# Designing an antibody Fv against a streptococcal thiamine pyrophosphate-binding protein

A surface that mixes acidic and basic residues is awkward to bind, because every charge buried must be compensated for the water it loses. This site on a Streptococcus thiamine pyrophosphate-binding protein posed that problem across its helices and loops.

Target sequence: MKSKDLISSLKLNGVTRFFGVPDTFLYPITSQLANDELIIVPNEGNAVSMAFGYSITTSRMPVIFLQNSGLGNILDPVQSLVGQAVYNHPMLYIIGFRGGTDDAPQHSECGKVTKKLLEISQFDIYEKDYFTNALDTDIRRIIDNIKKKNKSAASLVDKEFFSDIVNIKNYQISDYNDIL

Starting Fv: VH: QVQLQQSDAELVKPGASVKISCKASGYTFTDYEIHWAKQKPEQGLEWIGYILPRLLGAKYNEKFKGKATLTADKSSSTAYMQLNSLTSEDSAVYFCKRAENDHWGQGTTLTVSS VL: DIQMTQSPASLSVSVGETVTITCRASENINIYLAWYQQKQGKSPQLLVYATKSLADGVPSRFSGSGSGTQYSLKINSLQSEDFGSYYCQHLFILPYTFGGGTRLEIK

Backbone model:
């Protein structure tokens, strides 16, 4: 899908504030947000806490964005405001998802752990194949499901999720990711 | 500070159209949705819909689809609601409201009279 | 659409009395409920968001409660400035419908 179409569909459905930690897989989203829409924070716990305060005071649905390796900072059962927000106030998460089918072998185990953690934490998981050409309807359904089911949603964004060409050559991106 | 200034009261004939304006100041107009509500005497408030000025996209209460059209002009920081095929049932006070914080326009009274 | 049934429609009370206004939603709205006060000839003003959280500057004699389909606004020790109309609104799913309103009048 095109990243601009996802962003527009989110905004048209009242999702206009994005809190999180930068991730290269999420760059097509974060690069197109205005300064008031994108709130970059020091860590994933801060992102959840700020998104929670925003959501309670406005009755609006924020996005929390992070890399899947950062899930440990928000899903820990530690007695904190972050833990209370994650488990007791359903919100929309967009996760840069490493460990898909085209990743290095050690990353494939990270991907399996990610989905297991989300399932155990009772998140609904959405992947690229959920989304159709009717993105406005798809996004509305996700938001409504979060509220009706009282369950957080996680959209998993791998390196092939967006069809938009970032001004980084695809061949060079693959080579650099293998080195890193 | 944040202000939403609505157009003056309107007296119109049945079958006509009217365009109510909501001029925003004290904030960046494109950052927030503008919601619209109708208030008839003794019938309370009805939510009409909203417009997002940055994208010029609107969402409507199904009851008002075809009756109301929400637009915005970014250059003048003004949201508009056009009401078509007016009847006496459209006589009401109409409010605009900015999303996220409790900022309301002063209301625009519409009277549809033969 | 989710219907909001508000009661009573009107109420005549004296300063110093305690009042409870109720809203029933036709389906579960999971605390996505706001209360507004409207003085005669004025715009509505937010009193309560997320069922029980008071908006800035709202006196502590106001309190909201409820869950699921049943919600209430309570006003303890009414003051003369509390007379006017009160509305609930859900913010759960579109459309964001209002209750029918409660007119609070001095006895």
């Amino acid at each position: 899908m095109k990243s601009k179409d996802l962003i527009s569909s989110l905004k048209l459905n009242g999702v206009t504030r994005f809190f999180g930690v930068p991730d290269t897989f999420l760059y097509p989203i974060t690069s197109q947000l205005a300064n008031d829409e994108l709130i970059i924070v020091p860590n994933e716990g801060n992102a959840v806490s700020m998104a929670f305060g925003y959501s309670i005071t406005t009755s609006r649905m924020p996005v929390i964005f992070l890399q899947n390796s950062g899930l440990g900072n928000i899903l820990d059962p530690v007695q904190s405001l972050v833990g209370q927000a994650v488990y007791n106030h359903p919100m929309l998460y967009i996760i840069g998802f490493r460990g898909g089918t085209d990743d290095a072998p050690q990353h494939s185990e990270c991907g399996k752990v990610t989905k297991k953690l989300l399932e155990i934490s009772q998140f609904d998981i959405y992947e690229k194949d959920y989304f159709t050409n009717a993105l406005d309807t798809d996004i509305r359904r996700i938001i409504d499901n979060i509220k009706k089911k009282n369950k957080s949603a996680a959209s998993l964004v791998d390196k092939e999720f967006f069809s938009d060409i970032v001004n980084i050559k695809n061949y060079q991106i693959s080579d650099y990711n293998d080195i890193l | 500070q944040v202000q939403l200034q609505q157009s003056d009261a309107e007296l119109v004939k049945p079958g006509a159209s009217v365009k109510i304006s909501c001029k925003a100041s004290g904030y960046t107009f494109t950052d927030y949705e503008i919601h619209w509500a109708k208030q008839k005497p003794e019938q309370g408030l009805e939510w009409i819909g909203y417009i997002l000025p940055r994208l010029l996209g609107a969402k409507y209460n199904e009851k008002f689809k075809g009756k109301a059209t929400l637009t915005a002009d970014k250059s003048s920081s003004t949201a508009y609601m056009q009401l078509n095929s007016l009847t006496s049932e459209d006589s009401a006070v109409y409010f605009c409201k900015r999303a996220e914080n409790d900022h309301w326009g002063q209301g625009t009274t519409l009277t549809v009279s033969s | 659409d989710i219907q909001m049934t508000q009661s009573p429609a009107s109420l005549s009370v004296s300063v110093g009395e305690t009042v409870t206004i109720t809203c029933r939603a036709s389906e579960n709205i999971n605390i996505y409920l706001a209360w507004y006060q409207q003085k005669q000839g004025k715009s509505p003003q937010l009193l309560v968001y997320a069922t029980k959280s008071l908006a800035d500057g709202v006196p502590s004699r106001f309190s909201g409660s409820g869950s699921g389909t049943q919600y209430s606004l309570k006003i303890n020790s009414l003051q003369s400035e509390d007379f006017g109309s009160y509305y609930c609104q859900h913010l759960f799913i579109l459309p964001y419908t209002f209750g029918g309103g409660t007119r609070l009048e001095i006895k």

All structures and outcomes were computed predictions, not measurements. Binder residues are marked VH or VL, and unmarked residues belong to the target. Numbering is sequential along each chain. Each variant was built on, and compared with, the best design so far, called the working design.

## The R60 loop and the helix bearing K147

Together, VH Y50K and VH E100Y made predicted binding far weaker. VH E100 had formed salt bridges with R17 and R60 and a hydrogen bond to Y54, while VH Y50 had hydrogen-bonded to the L12 backbone. The variant could not be placed reliably, but removing an acid and adding a base plausibly suited this arginine-bearing region poorly.

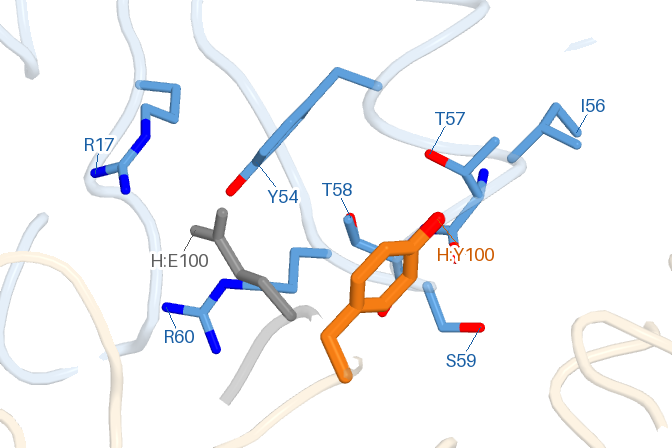
VH E100Y is overlaid on the earlier pose near R17, Y54 and R60, with the old side chain gray, the new one orange and target residues blue. Only one of the repeated predictions is pictured each time, with dashes for its possible hydrogen bonds; the text counts only contacts that most of the models share.

When the binder carried VH N101G and VL I93G, its predicted affinity fell sharply. VH N101 had made no consistent contact, whereas VL I93 had rested against D144 and K148. No dependable pose emerged. Lost packing or greater flexibility in either loop could have been responsible.

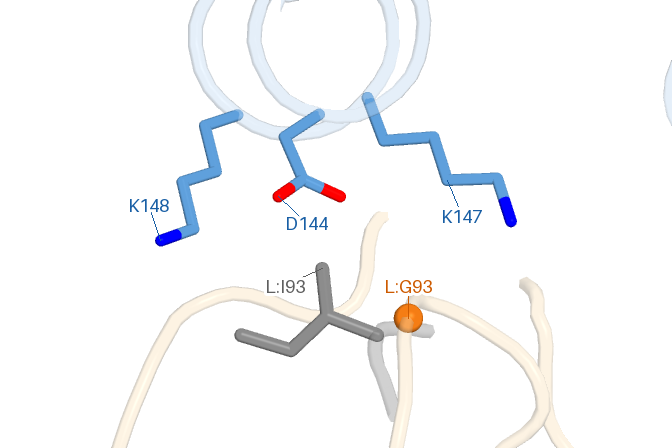
VL I93G is shown with D144, K147 and K148.

With VH Y50H and VL F92I introduced, the computed verdict was severe impairment. VL F92 had lain against K147 and K148, with a backbone hydrogen bond to K147. The new arrangement was uncertain, though isoleucine may have covered the lysine stems less well, and the shorter histidine may have missed the L12 backbone.

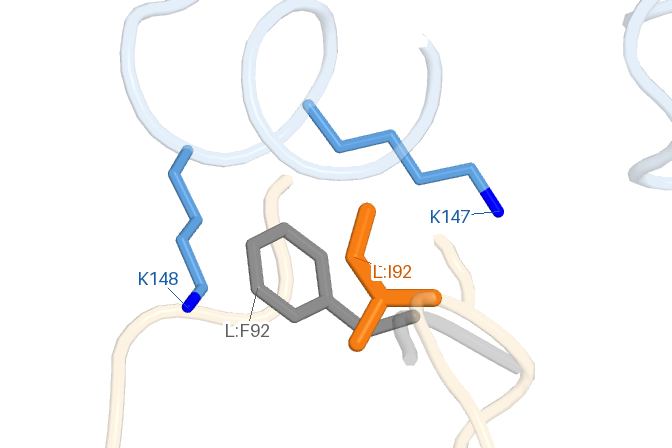
VL F92I is overlaid on the earlier pose beside K147 and K148.

Combining VL Y49R with VL F92L made modelled binding much weaker. The framework residue VL Y49 had packed against I56 and T57; arginine stayed on T57 and hydrogen-bonded to its backbone but lost I56. VL L92 kept the K147 contacts but lost K148, and VH K59 now lay near the like charge of R140. The added hydrogen bond apparently could not offset these changes.

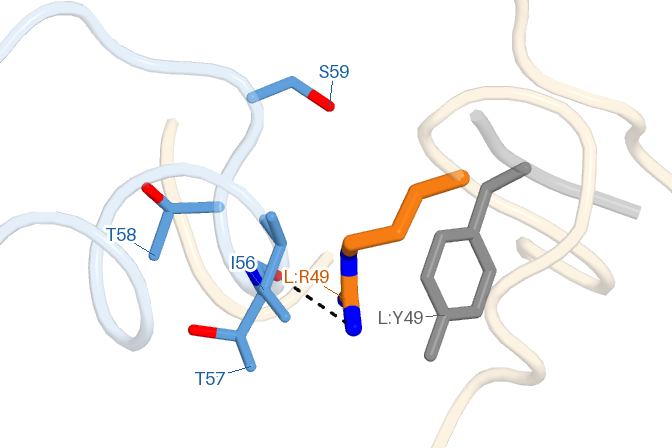
VL Y49R is shown with I56, T57, T58 and S59.

Once the binder carried VH L52I and VL F92Y, its expected affinity dropped steeply. VH L52 had leaned on K11, and VL F92 on K147 and K148. Both replacements were conservative, shifting a branch point and adding a hydroxyl, and without a trustworthy pose the size of the loss went unexplained.

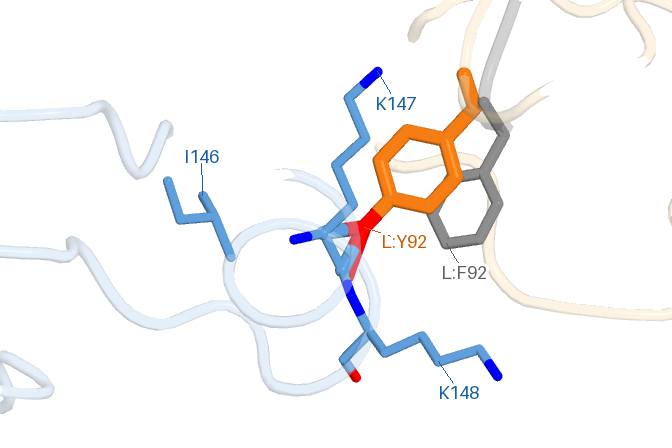
VL F92Y is shown with I146, K147 and K148.

## The stretch from I56 to R60

For VH A99S with VL T51V, the predicted verdict was improvement, and this variant became the working design. VH S99 only grazed R60, as alanine had, and VL position 51 made no consistent contact before or after. Elsewhere, VL I31 gained packing against H89 and VL Y32 against S59. The benefit may therefore have come indirectly through loop positioning, although neither replacement could be credited alone.

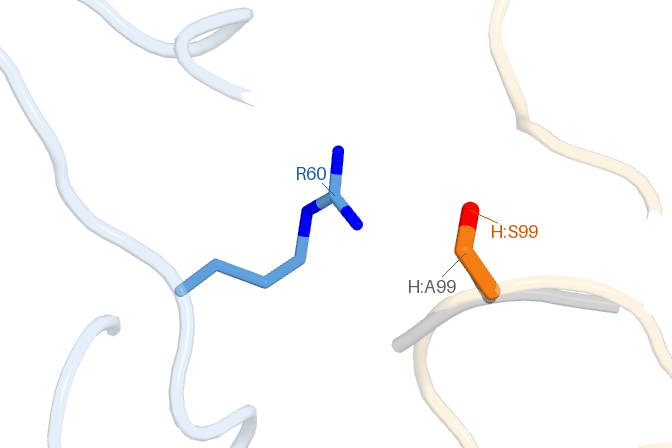
VH A99S is shown beside R60.

VL Y49E and VL F92Y made predicted binding far weaker. The first exchanged a ring that had rested on I56 and T57 for a carboxylate, which is costly to bury against uncharged residues. The second again added a hydroxyl to the ring beside K147 and K148. The complex was too uncertain to show which mattered more.

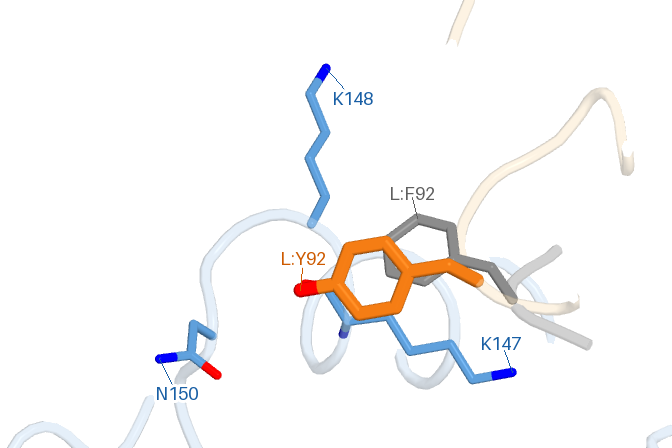
VL F92Y is shown with K147, K148 and N150.

## The K11 and L12 patch and the salt bridges

When the binder carried VH L52W and VH K59Q, its computed affinity fell markedly. VH K59 had lain against L12 and formed a salt bridge with D136, a pairing that neutral glutamine could not reproduce. Tryptophan may also have crowded K11, though no reliable structure confirmed this.

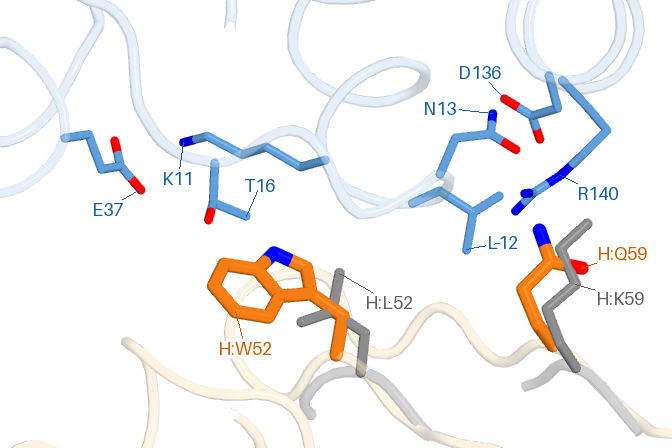
VH L52W and VH K59Q are shown with target residues including K11, L12 and D136.

With VH E33Q and VH E100Y introduced, the modelled verdict was heavy impairment. Both glutamates had formed salt bridges with R60, and both replacements were neutral. The variant found no well-defined position, consistent with R60 needing an acidic partner.

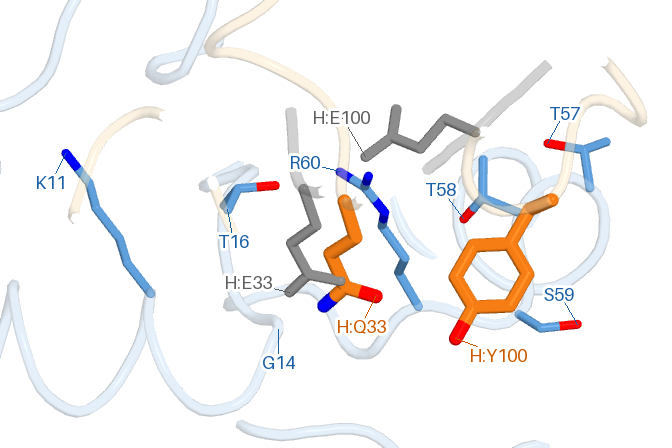
VH E33Q and VH E100Y are shown with target residues including K11, T58 and R60.

VH L52F with VH E100L made expected binding much weaker. Leucine could supply neither the salt bridges to R17 and R60 nor the hydrogen bond to Y54, and phenylalanine added bulk beside K11. Either could have contributed, and the new contacts remained unresolved.

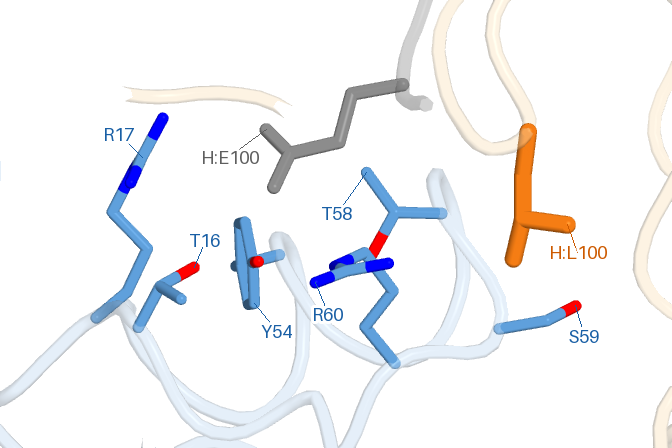
VH E100L is overlaid on the earlier pose near R17, Y54, T58 and R60.

## The segment from D136 to N150

Once the binder carried VH K59V and VL N30Y, its predicted affinity fell. VH V59 still touched L12 but lost the salt bridge to D136. VL Y30 packed against N150, which asparagine had only brushed. The lost charge pair probably outweighed that added packing.

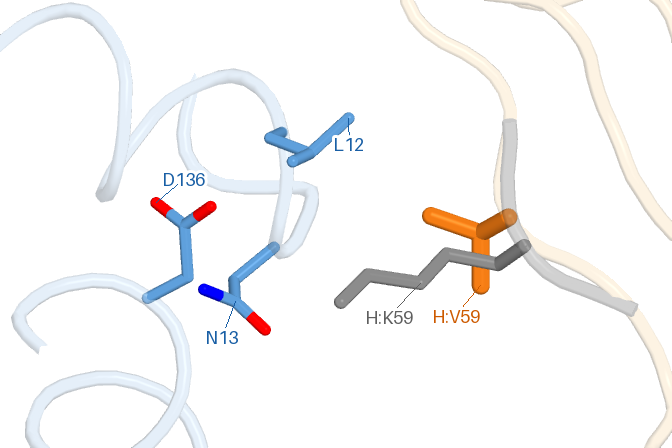
VH K59V is shown with L12, N13 and D136.

For VL A50E with VL I93D, the computed verdict was severe impairment. VL A50 had just reached I56, and VL I93 had lain against D144 and K148. No credible pose was obtained, but aspartate might have been repelled by D144, and glutamate was a poor chemical match for I56.

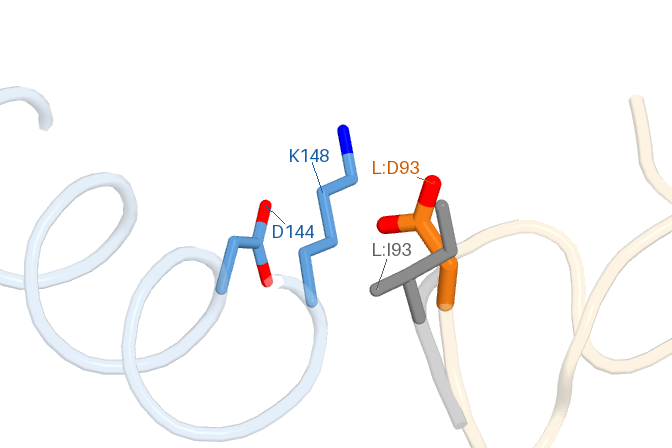
VL I93D is overlaid on the earlier pose beside D144 and K148.

## Around T58, R60 and K11

VH E100T and VL L91I made modelled binding far weaker. VL I91 preserved leucine's packing against S59 and its backbone hydrogen bond to K147. VH T100, however, exchanged all of glutamate's contacts, including the salt bridges to R17 and R60, for a hydrogen bond to the T58 backbone. That contrast pointed to the missing acid as the likelier cause.

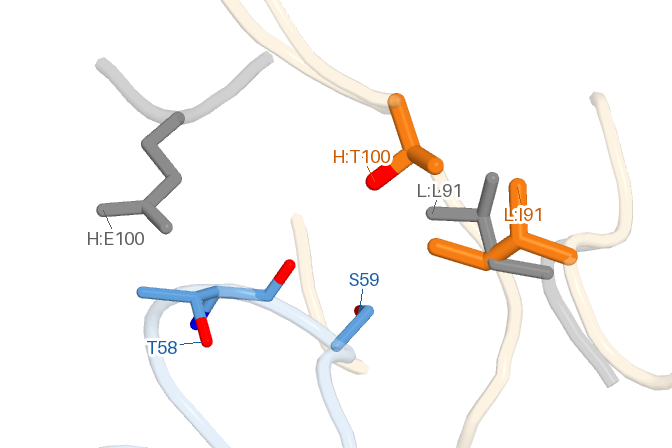
VH E100T and VL L91I are shown near T58 and S59, with the old binder overlaid on the new pose.

When the binder carried VH L52N and VH N101G, its predicted affinity rose, and both replacements joined the working design. VH N52 hydrogen-bonded to the K11 backbone, replacing leucine's packing, while VH position 101 still made no consistent contact. VH S99 gained a hydrogen bond to R60, and VH R54 no longer lay near the like charge of K11. These gains apparently outweighed the loss of VH E100's salt bridge to R17 and hydrogen bond to Y54. Neither replacement was isolated, but the tolerance of VH N101G here suggested that VL I93G had driven the earlier loss.

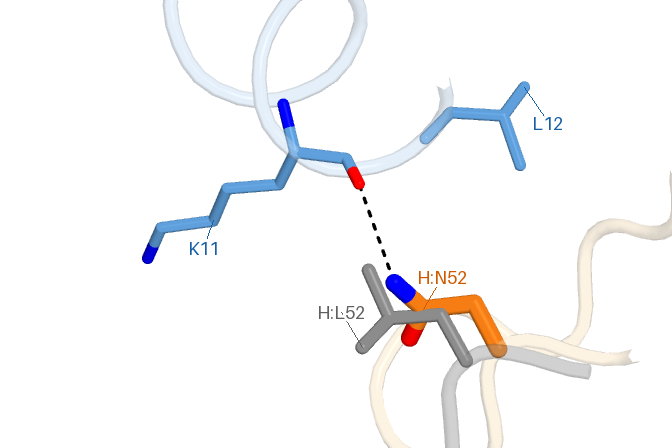
VH L52N is shown with K11 and L12.

With VH A58M and VL Y32L introduced, the predicted verdict was major impairment. VH A58 had only skimmed L12, while VL Y32 had spanned S59 and K147. Leucine may have covered less of that surface, or methionine may have lacked room; the pose was too doubtful to tell.

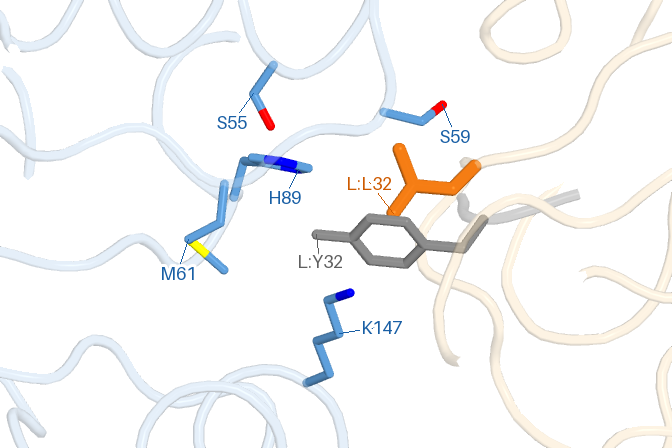
VL Y32L is shown with target residues including S59, H89 and K147.

VH E33T and VL L91Q made computed binding much weaker. Threonine removed an acid that had paired with R60, and glutamine put a polar amide where leucine had rested on S59. The binding geometry was unresolved, but the loss again fitted a preference for acid near R60.

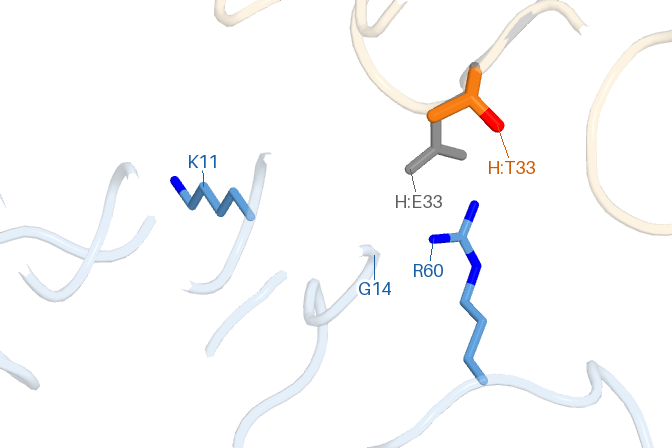
VH E33T is overlaid on the earlier pose near K11, G14 and R60.

## The whole interface

The best design carried VH L52N, VH A99S, VH N101G and VL T51V. It was predicted to bind far better than the starting Fv, with a confidently modelled interface.

Final Fv: VH: QVQLQQSDAELVKPGASVKISCKASGYTFTDYEIHWAKQKPEQGLEWIGYINPRLLGAKYNEKFKGKATLTADKSSSTAYMQLNSLTSEDSAVYFCKRSEGDHWGQGTTLTVSS VL: DIQMTQSPASLSVSVGETVTITCRASENINIYLAWYQQKQGKSPQLLVYAVKSLADGVPSRFSGSGSGTQYSLKINSLQSEDFGSYYCQHLFILPYTFGGGTRLEIK

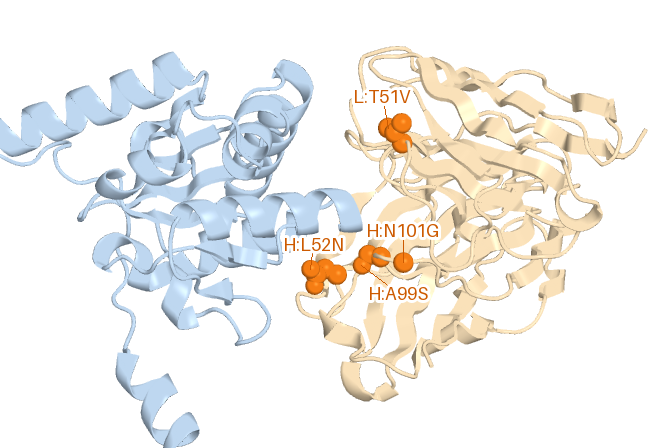
The final complex is shown with the target pale blue, the binder pale orange and the side chains that differ from the start as orange spheres.

Because replacements came in pairs, preferences at single positions remained inferences. The predictions favored matched charges, with glutamates at VH 33 and VH 100 facing R60 and lysine at VH 59 facing D136. They also favored hydrogen bonds from VH Y50 and VH N52 to the backbone of L12 and K11, respectively, and from the small VH S99 to R60.

Packing came largely from VL. Aromatic rings were favored at VL 32, VL 49 and VL 92, the last as phenylalanine, along with aliphatic side chains at VL 91 and VL 93. Variants fared worse when they neutralized the salt bridges to R60 or D136, replaced those rings, put aromatic bulk at VH 52, or brought acids toward I56 and D144. Overall, the predictions favored keeping the charge pairs and VL packing intact while making compact replacements around them.